A helical surface crowded with lysines, asparagines and glutamines poses a chemical problem. Its side chains are flexible and well hydrated, so a binder has to make up for the water it displaces while finding few nonpolar groups to rest against. The site considered here, on a DUF4145 domain-containing protein from Candidatus Berkelbacteria, is such a surface.

Target sequence: MKKKSREIEVFDMIVGGIGRIFSRPFQKIFSSGKKISWQEVEDEFRRLDGIMRLGGEAHFRQAVIEADNFLDKVLKSRGALGKTLGERLKNIEKKFNQVGYQSAWNGHKLRNRIVHEHQFELLSREAQKALSNLKNAIKDLV

The binder is an antibody Fv, with this starting sequence: VH: EVQLQQSGPELVKPGASVKISCKASGYTITDHPFNWVKQSHGKSLEWIGNINLRRGRISYNQKFKGKATLTVDKSSTTAYMELRSLTSEDSAVYYCTRVEIGDLYSAYWGQGTTLTVSS VL: DIVMTQSHKFMSTSVGDRVSITCKASQDVSFFLAWYQQKPGQSPKLLIYSADTRATGVPDRFTGSGSGTDFTFTISSVQAEDLAVYYCQQLYSDTSTFGGGTKLEIK

Predicted starting complex, target first:
Amino acid sequence: MKKKSREIEVFDMIVGGIGRIFSRPFQKIFSSGKKISWQEVEDEFRRLDGIMRLGGEAHFRQAVIEADNFLDKVLKSRGALGKTLGERLKNIEKKFNQVGYQSAWNGHKLRNRIVHEHQFELLSREAQKALSNLKNAIKDLV
Amino acid sequence: EVQLQQSGPELVKPGASVKISCKASGYTITDHPFNWVKQSHGKSLEWIGNINLRRGRISYNQKFKGKATLTVDKSSTTAYMELRSLTSEDSAVYYCTRVEIGDLYSAYWGQGTTLTVSS
Amino acid sequence: DIVMTQSHKFMSTSVGDRVSITCKASQDVSFFLAWYQQKPGQSPKLLIYSADTRATGVPDRFTGSGSGTDFTFTISSVQAEDLAVYYCQQLYSDTSTFGGGTKLEIK
Repeated sequence: MKKKSREIEVFDMIVGGIGRIFSRPFQKIFSSGKKISWQEVEDEFRRLDGIMRLGGEAHFRQAVIEADNFLDKVLKSRGALGKTLGERLKNIEKKFNQVGYQSAWNGHKLRNRIVHEHQFELLSREAQKALSNLKNAIKDLV
Repeated sequence: EVQLQQSGPELVKPGASVKISCKASGYTITDHPFNWVKQSHGKSLEWIGNINLRRGRISYNQKFKGKATLTVDKSSTTAYMELRSLTSEDSAVYYCTRVEIGDLYSAYWGQGTTLTVSS
Repeated sequence: DIVMTQSHKFMSTSVGDRVSITCKASQDVSFFLAWYQQKPGQSPKLLIYSADTRATGVPDRFTGSGSGTDFTFTISSVQAEDLAVYYCQQLYSDTSTFGGGTKLEIK
């Protein structure tokens, strides 16, 4: 898994400070200042793993859905635009490597089956794969 | 129902260039990448790279940077691979493949294009 | 690059036998592994993806198992038409790589 630097954001804050006083709403000039830290990612992954260890289909569903929600939080923190997670994925595609992008879609496709297919039964193996995919996508973005 | 039709076999001299085409049919979504794979005679498969039709995003195996150039024609859903400065080591069967979005695995394969580089 | 090693280049078996083909990754690839069958004169065909999931239309005698670095492809009862070369492929890294292939010969 490749690491990404977070120091590039500091340059944007320095350059933008003077020009904003007189011309436009700061909300559109400032991208979200909430970067998701590596510590927050590790804490969330540990929490999700804990849910999986409780066992049973309900916990498998919970873990996948919550991992998908965390991916969306990370997408928004990277400035991804769109009304749905799928639109945000397409909007920010160039920030992923190819494996990370496909992993995001793979995990999100299972989450969509969980919430839209009334009789879908989620096995531990399928949940583990989806969780691994969603984690891989999150790591690629942080 | 998805079909990948590749251009026919090529016999070329060393030092030349060749351009292999891969036309998708039954394919309505342009977000799915095309992959290219090399198979030398009696040997394993090597991934060359991929290209996304809609965005033109290209990833190469480092081994093939400078040898292969991937392009697309979005209007005809055709991917192309150009191989330059050909040597006998470039003689192989070349495949194009397609994956579905969210899948990493090559479910659809073209018929292959045999390239022979001979003096 | 992640090196994929198939320890046997050739295997000889008989119709009805159980055969297993191994694939070892030089580093952890989780479950991002596929198995392909290539019959003489044909393009490769996807049999197994995500380490253990059969592709559509693939007979249930073909199975996959493993995760991480050690993977196994098994044919539970070999048929005459299973004469082919079998390849593993990792799809974990940005540069995908294949194993060297294992040719299955049917007596």

All structures and outcomes are computed, with each effect judged by comparing predicted interfaces and none by experiment. Binder residues are marked VH or VL and numbered sequentially along each chain, without an antibody numbering scheme; unmarked residues belong to the target. Each mutant is made from the best design so far, called the template, and compared with it.

## Mutant 1: VH R54Y and VL Y92A

VH R54 in CDR-H2 forms a salt bridge with E93, while VL Y92 in CDR-L3 only grazes V99. What happens when they become tyrosine and alanine, respectively?

Prediction: The mutant scores below the template and has no reliable placement on the target. Losing the charge pair is a plausible cause, but the two changes cannot be judged separately.

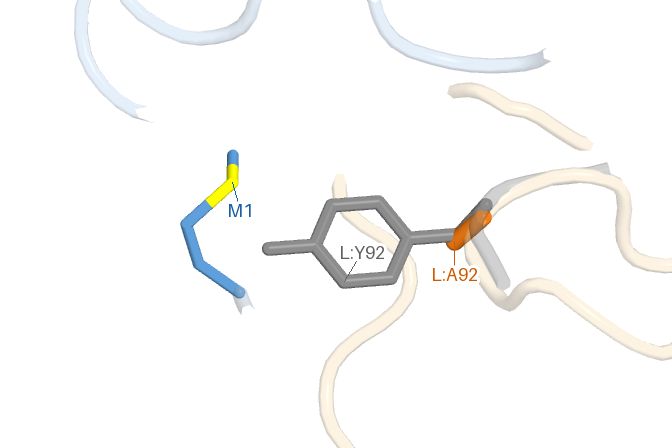
VL Y92A is shown with target M1, with the old side chain in gray, the new one in orange and the target in blue. Only one of the repeated predictions is pictured each time, with dashes for its possible hydrogen bonds; the text counts only contacts that most of the models share.

## Mutant 2: VL D94Y

VL D94 in CDR-L3 rests against N97. How does a large aromatic side chain fare in place of this short acid?

Prediction: The change is disfavored by the calculation, and the binding geometry becomes uncertain. Tyrosine may be too bulky to sit beside this target loop.

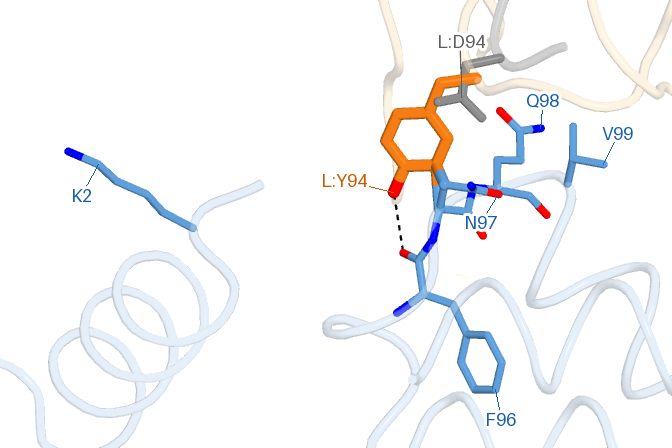
VL D94Y is shown with target F96, N97, Q98 and V99.

## Mutant 3: VL F31M

The ring of VL F31 in CDR-L1 lies against K129. What follows from substituting methionine, which is also nonpolar but more flexible?

Prediction: The modelled interaction gets weaker, with no well-defined pose. A flat ring probably offers lysine's hydrocarbon stem a better surface than a mobile chain does.

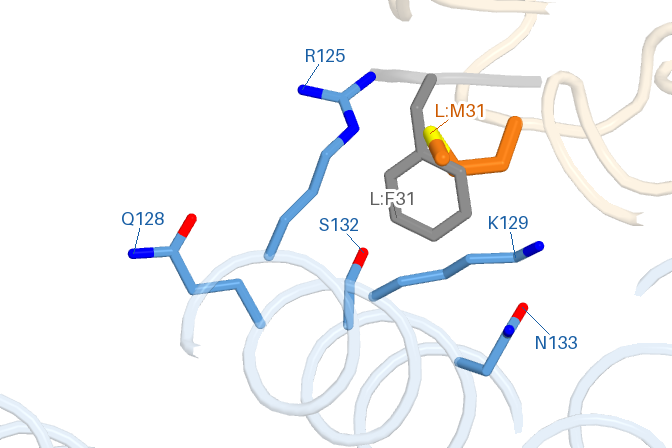
VL F31M appears with target R125, Q128, K129, S132 and N133.

## Mutant 4: VH V99T

VH V99 in CDR-H3 has no consistent contact with the target. Does it matter if threonine replaces it, exchanging a methyl group for a hydroxyl?

Prediction: The mutant outperforms the template in silico, and VH V99T is carried forward. The threonine makes no lasting contact either, but the pose shifts. VH I101 now meets K90, VH L104 meets Q98 and VL F32 meets V99. Hydrogen bonds are lost from the VH G102 backbone to Q102 and N106, and from VL S30 to S132. The benefit appears indirect, perhaps arising from how the loop is seated.

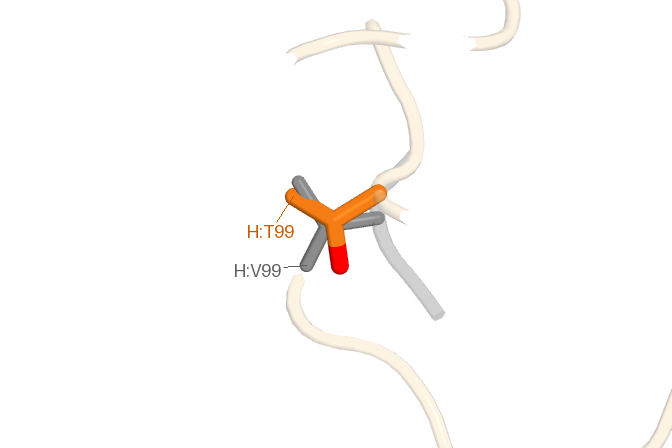
VH V99T is shown with no target residue near enough to draw.

## Mutant 5: VH G102N

In the new template, VH G102 in CDR-H3 lightly brushes Y101, Q102 and W105. What does an asparagine side chain do here?

Prediction: The mutant scores far below the template, and its position on the target is unresolved. There may be no room for a side chain so close to the helix, or the loop may need glycine's backbone freedom.

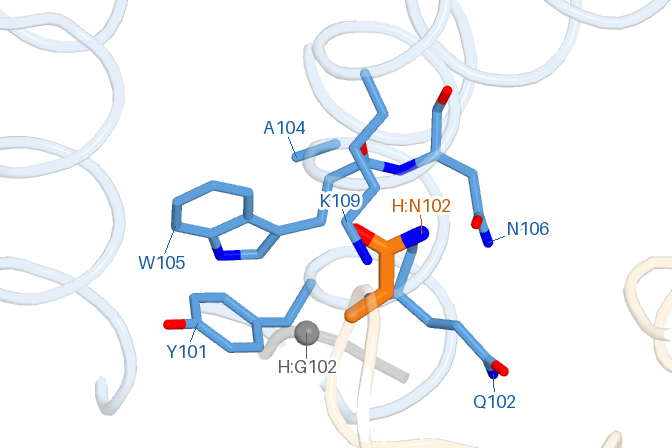
VH G102N is shown with target Y101, Q102, W105, N106 and K109.

## Mutant 6: VL F31Y

VL F31 still leans on K129. What is the effect of adding a hydroxyl to its ring?

Prediction: Predicted binding is about the same, so the template keeps phenylalanine. Tyrosine lies against K129 too. Together with the methionine result, this suggests that the ring is the useful feature.

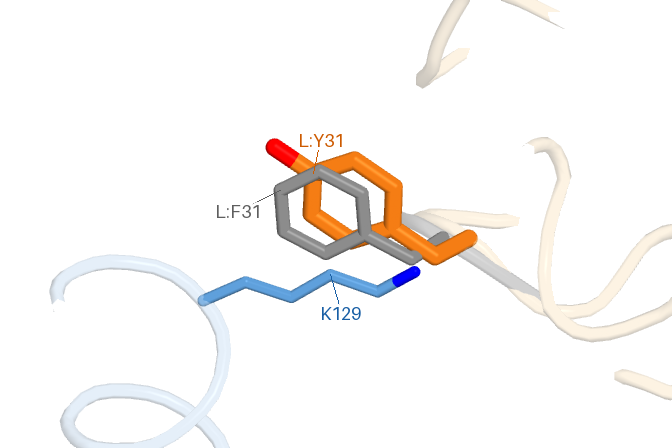
VL F31Y appears beside target K129.

## Mutant 7: VL D94H

VL D94 now makes only glancing contact with Q98. How does histidine compare?

Prediction: It underperforms in silico. Histidine also just skims Q98, so the contacts do not explain the drop. As with tyrosine, a ring may fit poorly here.

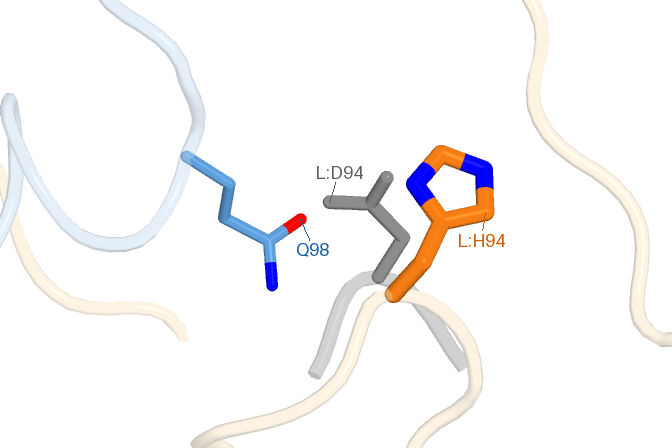
VL D94H is shown with target Q98.

## Mutant 8: VL S50N

VL S50 in CDR-L2 hydrogen-bonds to K129 through its backbone. What happens when its small hydroxyl side chain gives way to a longer amide?

Prediction: The change is strongly disfavored by the calculation. Asparagine keeps the backbone bond and adds a hydrogen bond to N106, while VH G102 and VH D103 gain bonds to Q102. However, the VH I101 backbone loses its bond to K109. That loss, or the cost of burying the amide, may outweigh the gains, although the contacts alone do not account for so large a drop.

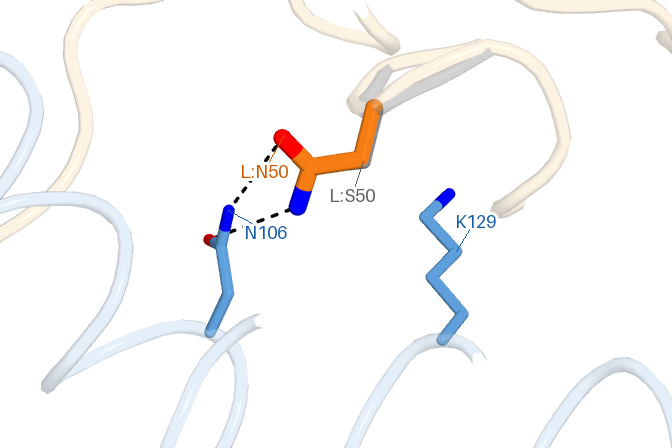
VL S50N is shown with target N106 and K129.

## Mutant 9: VL F32G

VL F32 in CDR-L1 sits against target V99 and Q102. What comes of removing its side chain altogether?

Prediction: The modelled interaction gets much weaker, and no dependable arrangement of the complex emerges. The ring probably supplies nonpolar packing that is scarce at this site, and glycine may also loosen the loop.

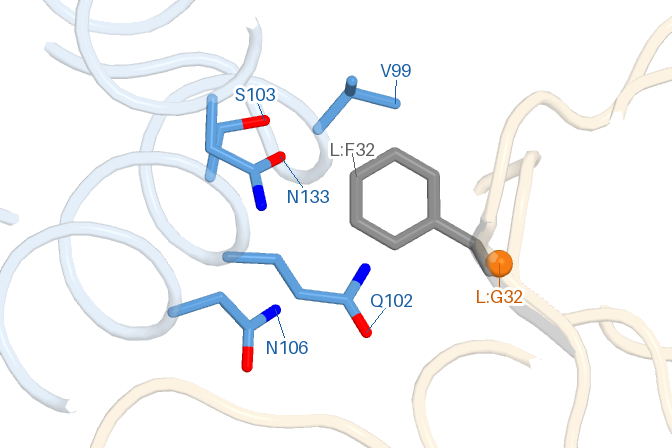
VL F32G appears with target V99, Q102, S103, N106 and N133.

## Mutant 10: VH P33F and VL S30Q

Neither VH P33 in CDR-H1 nor VL S30 in CDR-L1 steadily touches the target in the template. How does the Fv respond to phenylalanine and glutamine at these respective positions?

Prediction: The mutant scores far above the template and takes its place. VH F33 packs against Q98 and Q102, and VL Q30 hydrogen-bonds to N136. The pose shifts, adding hydrogen bonds from VH N50 to Q98, VH R54 to Y101 and VH R55 to the K90 backbone. Both arginines lose packing against E93, and VH R55 loses its bond to the F96 backbone. The larger side chains seem to bridge gaps, but neither change can be credited alone.

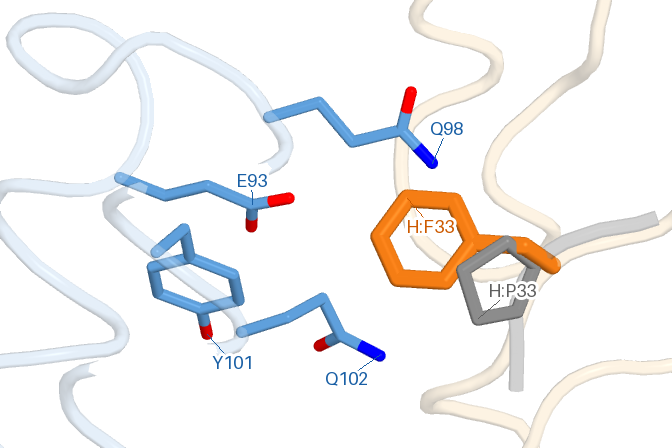
VH P33F is shown with target E93, Q98, Y101 and Q102.

## Mutant 11: VH R55D and VH D103N

VH R55 in CDR-H2 bonds to the K90 backbone and forms a salt bridge with E93. VH D103 in CDR-H3 bonds to Q102 through its own backbone. What if the first charge is reversed and the second neutralized?

Prediction: Predicted binding is weaker. VH D55 only grazes K94, while VH N103 retains the backbone bond. VH D31 and VH N35 gain hydrogen bonds, but VH F33 loses Q102 and VH R54 loses K90 and Y101. An acid near E93 may be unwelcome, though either change could contribute.

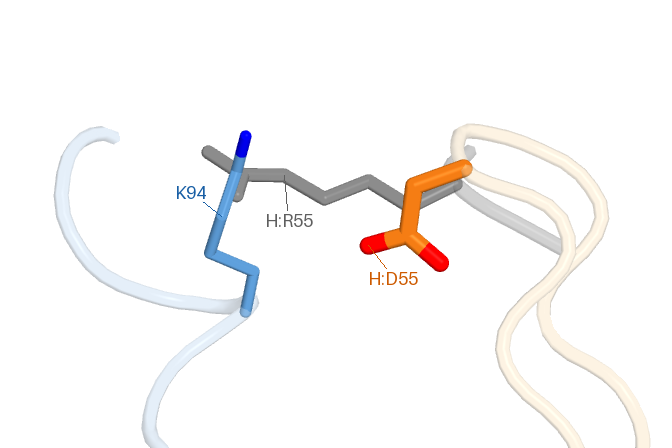
VH R55D appears with target K94.

## Mutant 12: VH Y27R

VH Y27 in CDR-H1 makes no persistent contact with the target. Does a positive charge here make a difference?

Prediction: The mutant scores about level with the template and is not adopted. Arginine finds no steady partner either, which probably explains the tolerance. The bond from VH R54 to Y101 disappears at no evident cost.

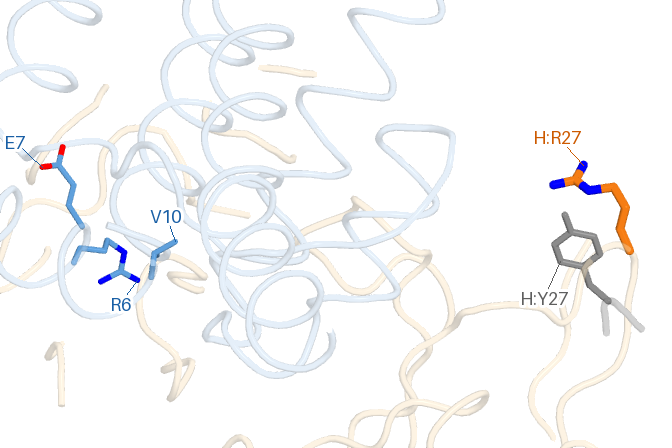
VH Y27R is shown with target R6, E7 and V10.

## Mutant 13: VL D94S

In this template, VL D94 rests on N97 and hydrogen-bonds to the backbone of target V99. How does a small, neutral serine fare?

Prediction: The modelled interaction is essentially unchanged, and aspartate stays. Serine makes only faint contact with target V99, and VH R55 loses its salt bridge to E93. Across the substitutions at VL 94, size seems to matter more than charge, although each is tested on a different template.

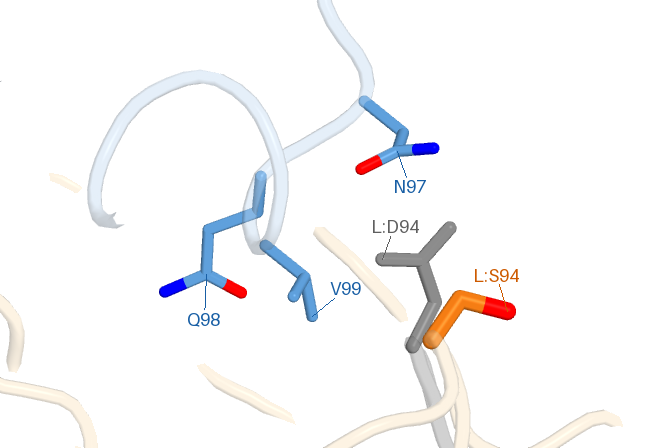
VL D94S is shown with target N97, Q98 and V99.

## Mutant 14: VH N52D

VH N52 in CDR-H2 hydrogen-bonds to E93. What happens with aspartate, which has nearly the same shape?

Prediction: Predicted binding is far weaker. The new carboxylate sits close to that of E93. Replacing a hydrogen-bond donor with a repelling charge is the likely reason.

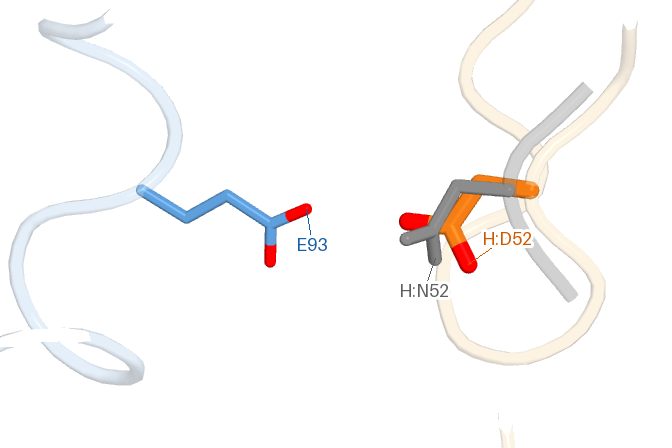
VH N52D appears beside target E93.

## Mutant 15: VH R55S

VH R55 pairs with the charge of E93 and bonds to the K90 backbone. What is the result of shortening it to serine?

Prediction: The change is favored by the calculation and is kept. Serine hydrogen-bonds to E93, and VH R57 gains packing against the same glutamate. With VH R54 supplying a salt bridge, a small neutral donor may relieve crowding among the loop's arginines without introducing the negative charge that aspartate brings.

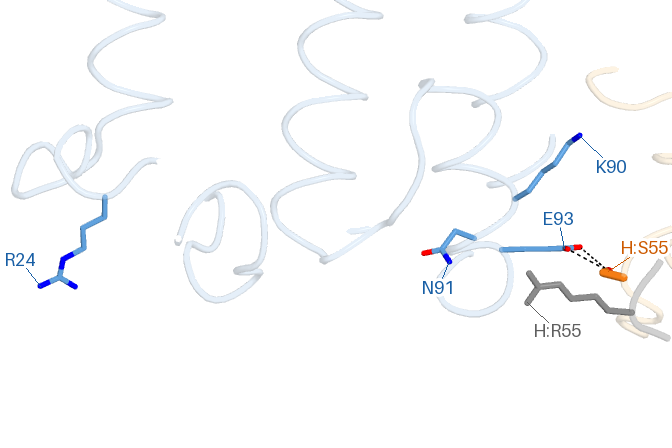
VH R55S is shown with target R24, K90, N91 and E93.

## What the predictions favor

The best design overall is mutant 15, which carries VH P33F, VH R55S, VH V99T and VL S30Q. It scores far above the starting Fv and its interface is confidently modelled, though whether it really binds is unknown.

Final sequence: VH: EVQLQQSGPELVKPGASVKISCKASGYTITDHFFNWVKQSHGKSLEWIGNINLRSGRISYNQKFKGKATLTVDKSSTTAYMELRSLTSEDSAVYYCTRTEIGDLYSAYWGQGTTLTVSS VL: DIVMTQSHKFMSTSVGDRVSITCKASQDVQFFLAWYQQKPGQSPKLLIYSADTRATGVPDRFTGSGSGTDFTFTISSVQAEDLAVYYCQQLYSDTSTFGGGTKLEIK

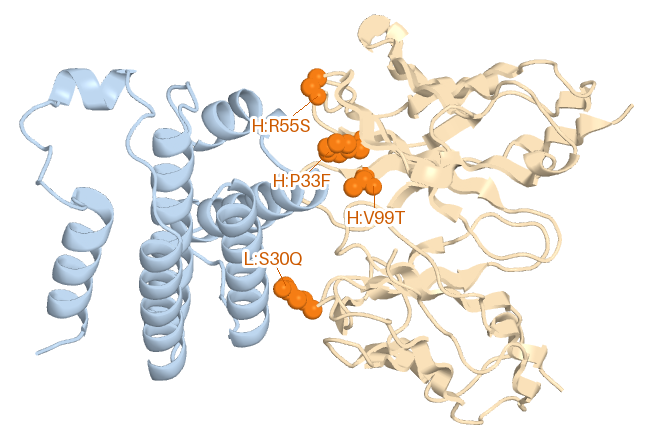
The whole final complex is shown with the target in pale blue, the binder in pale orange and the side chains that differ from the start as orange spheres.

Around E93, the predictions favor hydrogen-bond donors and some positive charge, supplied by VH N52, VH R54, VH S55 and VH R57. Along the helix from Q98 to K109, they favor aromatic and aliphatic packing from VH F33, VH I101, VH L104 and VL F32. That helix's polar groups are met by VH N50 and VH S59 at Q98, and by the CDR-H3 backbone at Q102, N106 and K109. Glycine is preferred at VH 102, and threonine at VH 99 seems to help indirectly.

At K129, the favored arrangement is an aromatic ring at VL 31 and a small residue at VL 50, alongside a salt bridge from VL D52 and a hydrogen bond from VL T53. VL Q30 extends the interface to N136, although its benefit is seen only together with VH F33.

The calculations argue against an acid next to E93, larger side chains at VH 102 or VL 50, loss of the rings at VL 31 and VL 32, and bulky rings at VL 94. On this polar surface, extra hydrogen bonds do not ensure stronger predicted binding, and side chains appear to need a suitable size and charge as well.